The binder covers a largely nonpolar surface of its target, a Streptomycetaceae protein containing a bifunctional DNA primase/polymerase N-terminal domain. Helices form the middle of this surface, and loops border it.

Target sequence: MLRNALSKLRGSDRRHPSEEPRGGRVQLSLPPSMSATLGCDAVGVPARHGFRLMSHLPRTGCVFADADRWWWIVPAGSDLDLDWPEQVMYARGADVPAVRPKLIHSPDSLTPYTPPIPLFLMVCQVAGVAPTWARSAVPAP

Starting binder, an 85-residue minibinder: MDFFDREWKRFEKLAKKFNLSPADEEFILNHFSFMKGLKKSLESGLKESNPSKEKKKKFKKEFEEFEEDFVEYMEKKLKEFVEKQ

Co-folded model of the target and the binder:
């Protein structure tokens, strides 16, 4: 039971003002009608690419945005086989470093997902980088 | 000839049949060309990274489903273009 010498100095237990969540992270919340049977990860792309990506993804799942990034919802584990470009942020559990992100697109279906392979290819194309996939771990003998 | 290439040719014929404006024809061409580029990028990446056969099949299947959705989207756009004439 250790107490530092936060003594009775002034007797104040330094009242932390009601603490905001540190780091500015929030969990993206899907509309209640959605079924996230494959889990919920998010792909964050710099906002400057958002409209171009949206215009070429005819079947887009839920998309959230703040001033910095647009976040596409993808199945959990969509980072296991794909090397997302450096400027992209992949957020497991859709726990994103965003400031009050807003849902800017919701699909007509019950599934919240954007297909990760088309999204990955498009992101690489707008970022001007070649797509790279994870390889088999060991060369065959 | 695969599904994507057959659908592209079909849309070119439909654009002529309905006498679409040059801007609407260009919309169709630009979107199919963009999708063709993505398809080539997938094929090139699969060749270079050489993932397992199971992962390769999964990636190809997912992209094929996306191609089907793309064609549905383009059919909706074609209907809009025809109706506005």
């Amino acid at each position: 039971m250790l107490r530092n010498a936060l003594s009775k100095l002034r007797g104040s237990d330094r009242r932390h003002p009601s603490e905001e969540p540190r780091g500015g992270r929030v969990q993206l919340s899907l509309p209640p009608s959605m079924s996230a049977t494959l889990g919920c990860d998010a792909v964050g792309v710099p906002a400057r690419h958002g409209f171009r990506l949206m215009s070429h993804l005819p079947r887009t799942g839920c998309v959230f945005a703040d001033a910095d990034r647009w976040w596409w919802i993808v199945p959990a584990g969509s980072d296991l086989d794909l090397d997302w470009p450096e400027q992209v942020m992949y957020a497991r559990g859709a726990d994103v470093p965003a400031v009050r992100p807003k849902l800017i697109h919701s699909p007509d279906s019950l599934t919240p997902y954007t297909p990760p392979i088309p999204l990955f290819l498009m992101v690489c194309q707008v970022a001007g980088v070649a797509p790279t996939w994870a390889r088999s771990a060991v060369p065959a003998p | 000839m695969d599904f994507f290439d057959r659908e592209w040719k079909r849309f070119e014929k439909l654009a002529k049949k309905f006498n679409l404006s040059p801007a609407d024809e260009e919309f169709i061409l630009n979107h199919f060309s963009f999708m063709k580029g993505l398809k080539k990028s997938l094929e090139s990446g699969l060749k270079e990274s050489n993932p397992s056969k199971e992962k390769k099949k999964k990636f190809k299947k997912e992209f094929e489903e996306f191609e089907e959705d793309f064609v549905e989207y383009m059919e909706k756009k074609l209907k809009e273009f025809v109706e506005k004439q």

Every structure and outcome here comes from prediction, with no experiment behind it.

The binder uses its second and third helices and the loop between them. Its Phe34, Leu38, Phe63 and Phe66 spread over a patch that includes target His56, Pro58, Pro118, Leu121 and Met122, while its Phe59 meets target Ile117 and Trp133. Binder Lys55 and Asp69 form salt bridges with target Asp81 and Arg59, respectively. Each variant is compared with the parent, the best design up to that point.

The first variant combines Phe34 to Thr, Glu48 to Asp, Asn50 to Asp and Glu62 to Leu, and is predicted to diminish binding. It cannot be placed reliably on the target. In the parent, Phe34 covers target His56, Met122 and Gln125, and Glu62 hydrogen-bonds to the backbone of target Ile117. Threonine offers less surface and leucine cannot make that bond, so either could be responsible. The other two positions have little or no target contact.

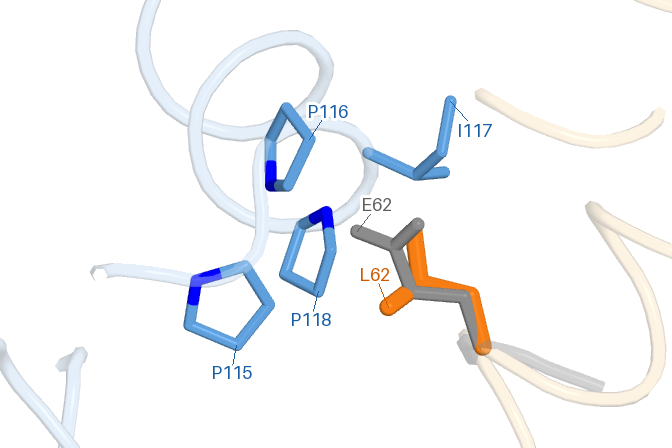
Glu62 to Leu, overlaid on the parent's pose near target Pro115 to Pro118, with the old side chain gray, the new one orange and target residues blue. Here and below, any dashes link polar atoms that lie close in one sampled model; the text goes by what most predictions agree on, which may be fewer bonds.

Asn50 to Gln with Glu62 to Asp is also predicted to diminish binding, again leaving the pose uncertain. Loop residue Asn50 has no stable contact, so suspicion falls on position 62 in the third helix. Aspartate keeps the charge but is one methylene shorter, perhaps too short to reach the backbone of target Ile117.

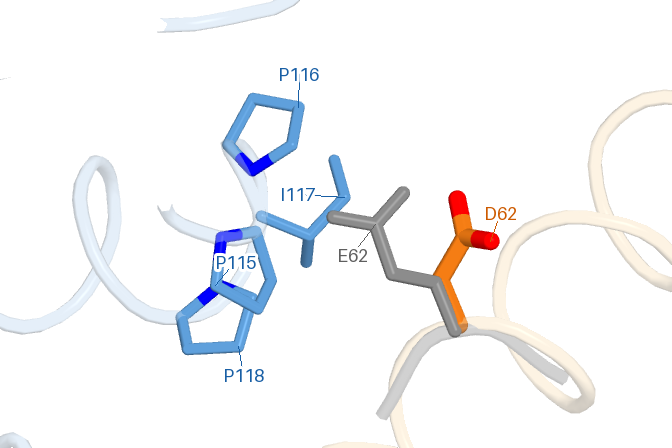
Glu62 to Asp, overlaid on the parent's pose beside target Pro115, Pro116, Ile117 and Pro118.

Pairing Phe34 to Pro with Pro51 to Leu is predicted to boost binding greatly. Pro34 gives up the ring's contacts, but its backbone hydrogen-bonds to target Gln125. Nearby, binder Asn30 gains a backbone hydrogen bond to target His56, and binder Met35 settles against His56 and Met122. In the loop, Leu51 reaches target Asp81, where proline had no lasting contact. A reseated second helix and a better anchored loop may both contribute, and both replacements pass to the new parent.

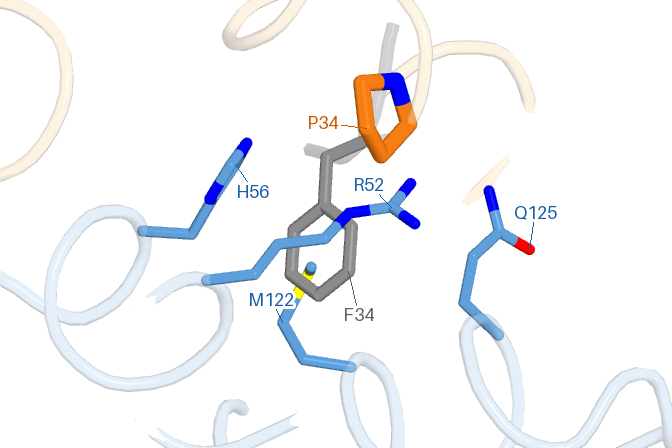
Phe34 to Pro, with the old binder overlaid on the new pose, near target Arg52, His56, Met122 and Gln125.

His31 to Phe, on its own, is predicted to diminish binding sharply. The parent's histidine, in the second helix, rests against target His56, whereas the variant finds no dependable pose. Phenylalanine keeps a ring but is larger and cannot hydrogen-bond, which suggests that this edge of the site prefers a polar partner.

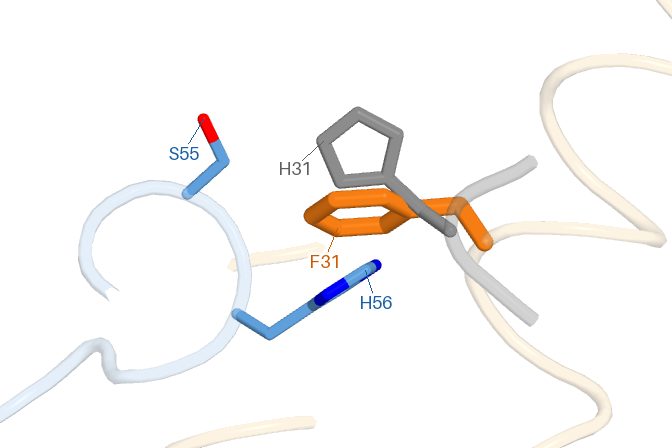
His31 to Phe beside target Ser55 and His56.

The next variant carries Asn30 to Asp, Leu38 to Lys, Leu42 to Lys and Glu62 to Leu. Predicted binding is greatly diminished, and no placement is convincing. Both of the parent's leucines lie against target Leu121, and Leu42 also meets Trp133, so lysines would bring charge onto a greasy surface. The Glu62 side-chain bond is forfeited too, and Asn30 sits at the interface, so the blame cannot be apportioned.

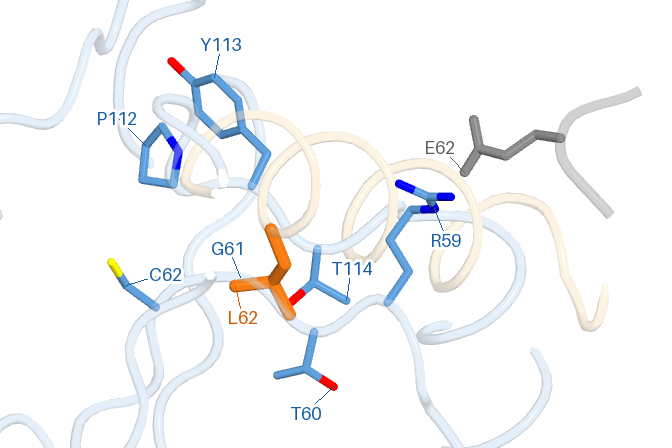
Glu62 to Leu, overlaid on the parent's pose, with target Arg59 to Cys62 and Pro112 to Thr114 drawn.

Gly37 to Asn is predicted to boost binding. The glycine has no stable contact and the asparagine only grazes target Gln125, but their neighbours shift. Binder Leu38 extends to target Met122 and Gln125, and binder Ser41 meets target Pro131, while binder Met35 leaves Met122. Replacing a flexible glycine may steady the second helix and seat it better. Asn37 is carried forward.

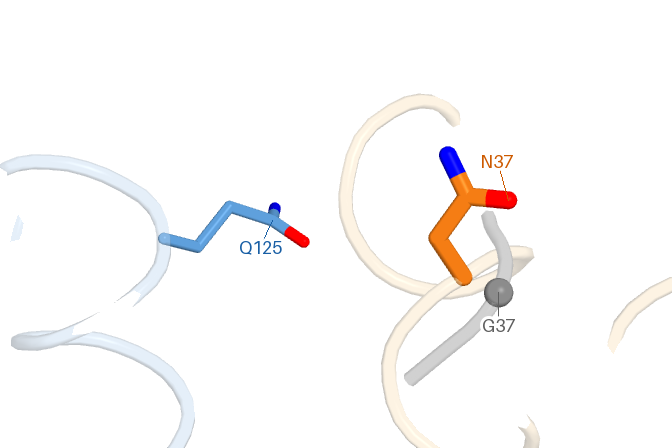
Gly37 to Asn next to target Gln125.

With Glu62 to Ala and Phe63 to Leu, the prediction is for greatly diminished binding, and the complex is poorly defined. Alanine can neither bond to the backbone of target Ile117 nor cover much of Pro118, and leucine offers target Leu121 less surface than the ring does. Either loss could loosen the third helix.

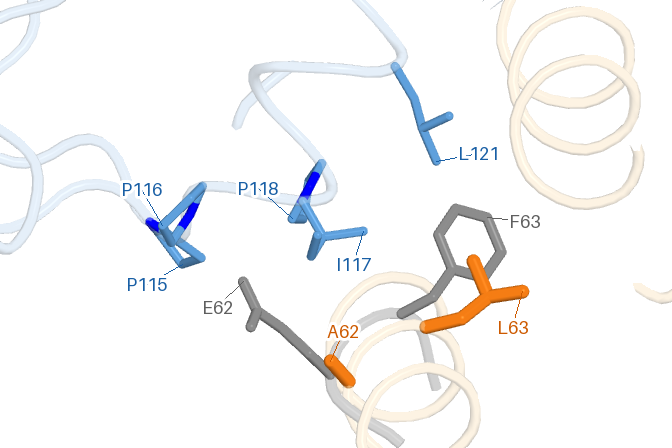
Glu62 to Ala and Phe63 to Leu, overlaid on the parent's pose near target Pro115 to Pro118 and Leu121.

Pro34 to Phe restores the starting residue and is predicted to diminish binding. The proline only brushes target His56 and Gln125, whereas the ring lies against both and against Met122. Binder Phe66 also gains target Leu57 and Met122. The contacts do not explain this outcome, and they show that touching more of the target need not improve a design.

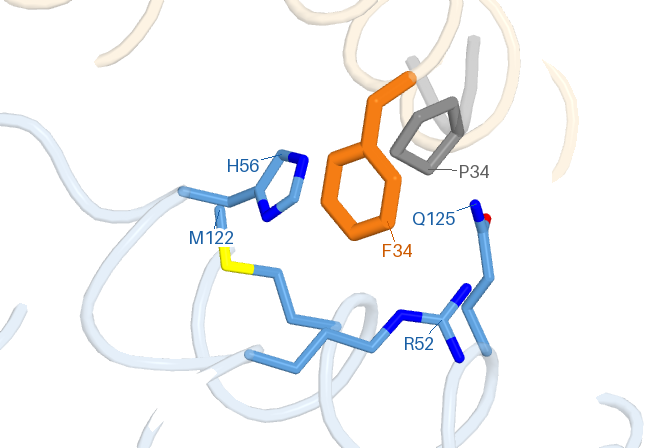
Pro34 to Phe among target Arg52, His56, Met122 and Gln125.

Leu38 to Phe together with Phe70 to Met is predicted to diminish binding severely, with no reliable pose. Leu38 nestles among target Leu121, Met122 and Gln125, where a rigid ring may not fit. Phe70 only skims target His56 and Pro58, although it could also support the binder's own fold.

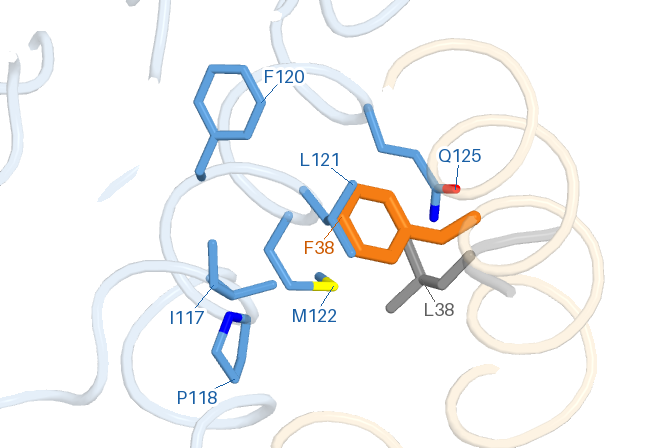
Leu38 to Phe, overlaid on the parent's pose near target Ile117, Pro118, Phe120, Leu121, Met122 and Gln125.

Leu42 to Arg and Leu51 to Trp likewise greatly diminish predicted binding and leave the placement unresolved. Both leucines touch target Trp133, with Leu42 also meeting Leu121 and Leu51 meeting Asp81. Arginine would put a charge on nonpolar surface, and tryptophan may crowd the loop.

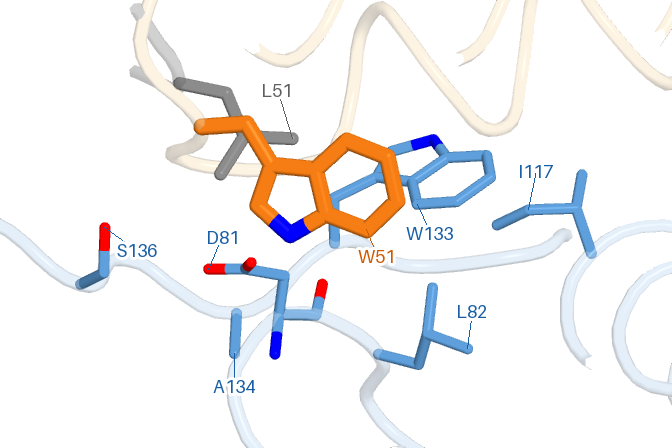
Leu51 to Trp, overlaid on the parent's pose near target Asp81, Leu82, Ile117, Trp133, Ala134 and Ser136.

A variant with His31 to Arg, Pro34 to Phe, Lys53 to Glu and Tyr73 to Met is predicted to boost binding. Arg31 keeps the histidine's hydrogen bond to the backbone of target Ser55 and adds bonds to the Ser55 and His56 side chains, as suits a long hydrogen-bond donor. Phe34 again covers target His56, Met122 and Gln125. Met73 takes over the tyrosine's contact with target Pro58, and position 53 stays clear of the target. Binder Phe66 and Asp69 gain target Met122 and Pro58, respectively. Since Phe34 alone was unfavorable in this parent, its companions probably outweigh it or change its fit. All four are carried forward.

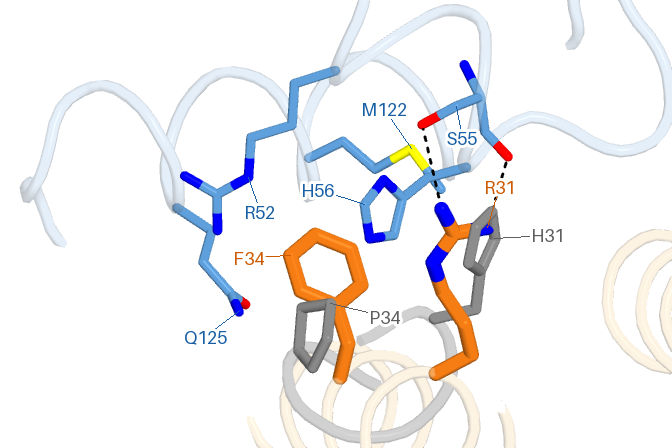
Pro34 to Phe and His31 to Arg near target Arg52, Ser55, His56, Met122 and Gln125.

For Asn50 to Asp with Glu62 to Lys, binding is predicted to diminish steeply. Position 50 stays marginal, near target Ser136. Lys62, however, only grazes target Ile117, losing the backbone bond and the contacts with the surrounding prolines. Binder Arg31 also loses its bonds to target His56 and the Ser55 backbone. Lysine cannot accept a hydrogen bond from a backbone amide as glutamate can, which is the likeliest explanation.

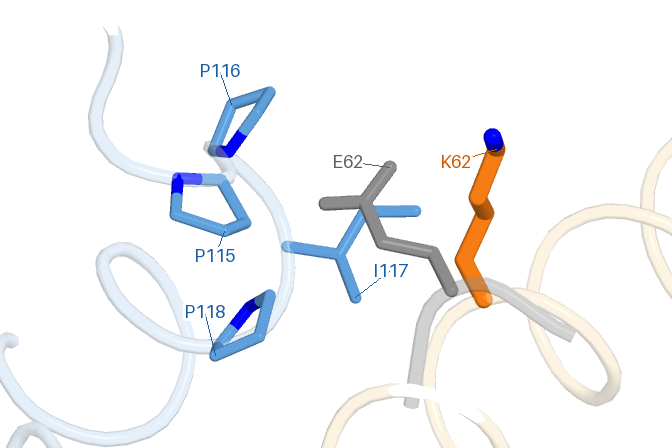
Glu62 to Lys beside target Pro115, Pro116, Ile117 and Pro118.

Phe34 to Asn plus Phe59 to Leu is predicted to diminish binding. Asn34 trades the ring's broad contact for a hydrogen bond to target Gln125. Leu59, in the third helix, keeps target Ile117 and Trp133 but no longer reaches Asp81. Binder Leu51 also leaves Asp81, and binder Glu62 loses its backbone bond and its contact with target Pro118. The smaller side chains seem to let the binder slip, though their effects are not separated.

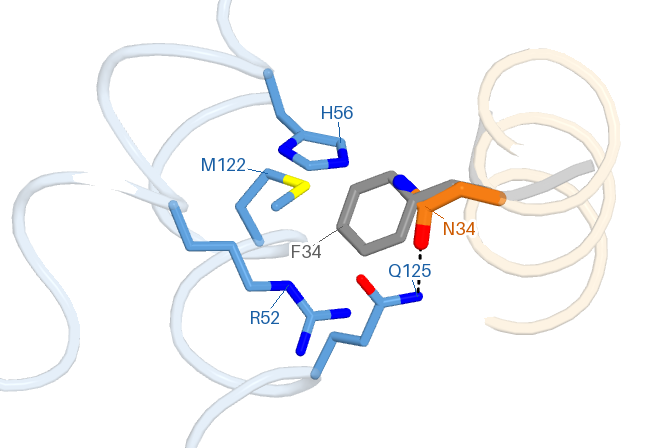
Phe34 to Asn among target Arg52, His56, Met122 and Gln125.

Changing only Met73 to Tyr, the starting residue, diminishes predicted binding. Both side chains rest on target Pro58, but with tyrosine, binder Arg31 loses its bond to the target Ser55 side chain. Flexible methionine may leave the arginine more room. This suggests that Met73 contributed to the earlier combined gain.

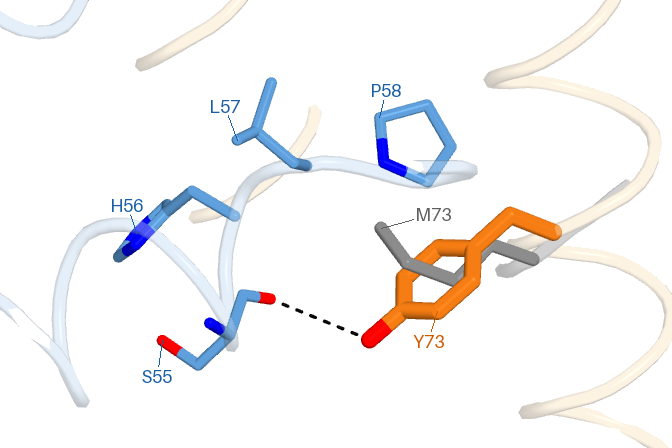
Met73 to Tyr beside target Ser55, His56, Leu57 and Pro58.

Met35 to Asn with Lys79 to Glu is predicted to boost binding. Neither old residue has a stable target contact in the parent. Asn35 just brushes target Met122, and Glu79 stays away, but the backbone of binder Phe34 gains a hydrogen bond to target Gln125. The benefit may be indirect, through a small adjustment of the second helix. Both replacements join the parent.

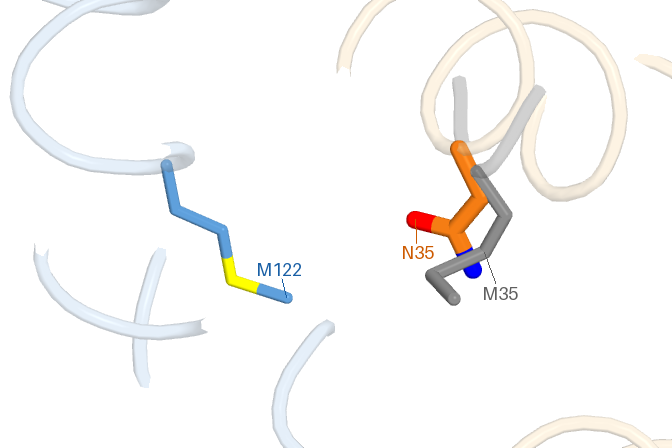
Met35 to Asn near target Met122.

Combining Phe59 to Asp and Phe66 to His is predicted to diminish binding drastically, and no trustworthy pose emerges. Phe59 lies against target Asp81, Ile117 and Trp133, so aspartate removes nonpolar surface and brings like charges together. Histidine makes position 66 more polar where it faces target Pro58, Pro118 and Met122.

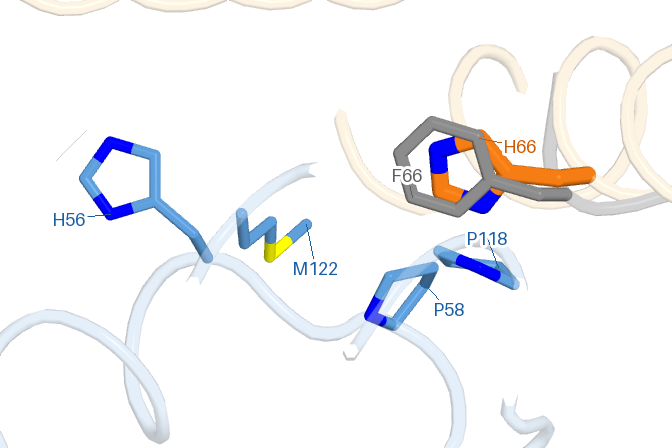
Phe66 to His, overlaid on the parent's pose near target His56, Pro58, Pro118 and Met122.

Arg31 to Pro and Asn50 to Lys together are predicted to diminish binding. Proline still touches target His56 but makes none of the arginine's hydrogen bonds, and position 50 remains peripheral. Binder Phe34 gains target Arg52, Met73 gains target His56, and Lys77 bonds to the target Ser55 backbone, apparently without making up the loss.

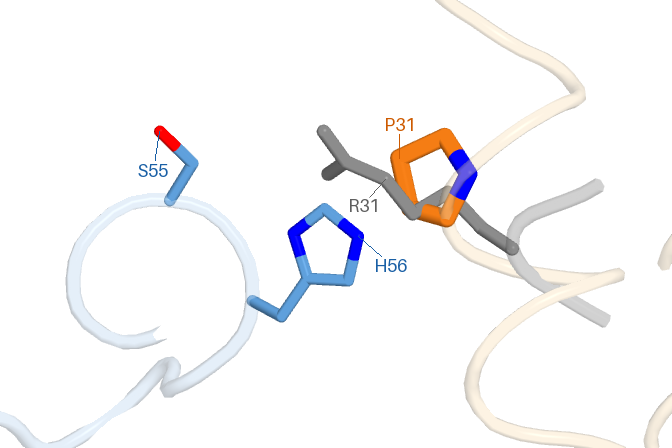
Arg31 to Pro beside target Ser55 and His56.

Phe66 to His alone leaves predicted binding essentially unchanged, so the parent stands. The smaller ring keeps target Pro58 and Pro118 but loses Met122. The bonds from binder Arg31 to target His56 and from the Phe34 backbone to target Gln125 also disappear, at no evident cost. This tolerance points to Asp59 as the main trouble in the earlier pair.

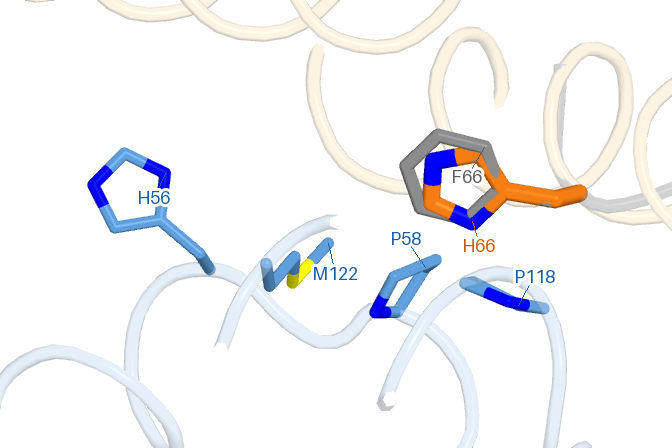
Phe66 to His among target His56, Pro58, Pro118 and Met122.

Leu29 to Lys with Glu43 to Lys makes no appreciable difference to predicted binding, and neither is kept. Both positions are in the second helix and have no stable target contact before or after, which probably explains why the added positive charge matters so little.

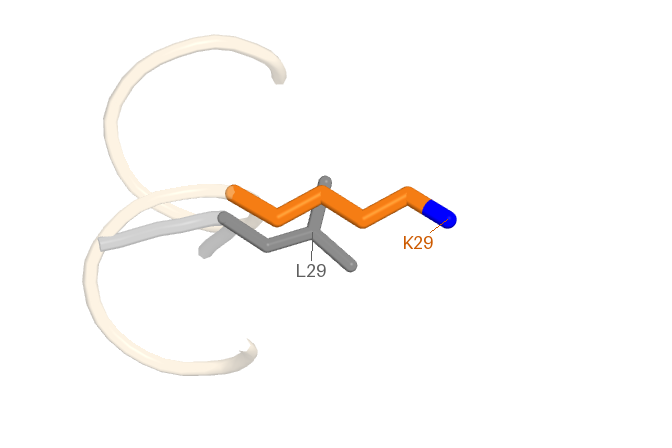
Leu29 to Lys, with no target residue close enough to draw.

The best design overall is the parent formed by Met35 to Asn and Lys79 to Glu. It also carries His31 to Arg, Gly37 to Asn, Pro51 to Leu, Lys53 to Glu and Tyr73 to Met, with Phe34 back as it began. Its interface is confidently modelled, and it is predicted to bind far better than the start.

Final binder: MDFFDREWKRFEKLAKKFNLSPADEEFILNRFSFNKNLKKSLESGLKESNLSEEKKKKFKKEFEEFEEDFVEMMEKKLEEFVEKQ

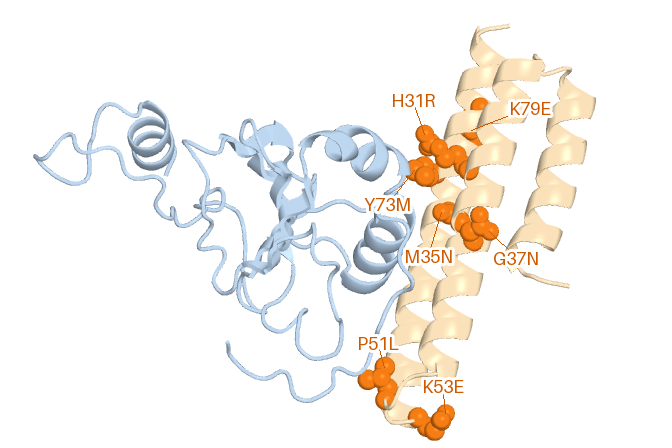
The whole final complex, with the target pale blue, the binder pale orange and side chains that differ from the start as orange spheres.

Against this target, the predictions favor a nonpolar centre with well-placed polar groups around it. Binder Leu38, Leu42, Leu51, Phe59 and Phe63 cover the surface running from target Met122 and Leu121 to Ile117 and Trp133. Variants that put charge at 38, 42 or 59, or extra bulk at 38 or 51, fare badly, although each includes other replacements. Position 62 appears to need glutamate's reach to the target Ile117 backbone: every variant that replaces it does worse, though none does so in isolation.

At the edge formed by target Ser55, His56 and Pro58, the predictions favor a hydrogen-bond donor such as arginine at binder position 31, with phenylalanine to be avoided, and methionine over tyrosine at 73. Asparagine is preferred to glycine at 37, histidine is tolerated at 66, and the choice between proline and phenylalanine at 34 has to be judged with its neighbours. The salt bridges from binder Lys55 and Asp69 to target Asp81 and Arg59 are present in both the starting and final designs but go untested, while positions 29 and 43 accept lysine with little predicted effect.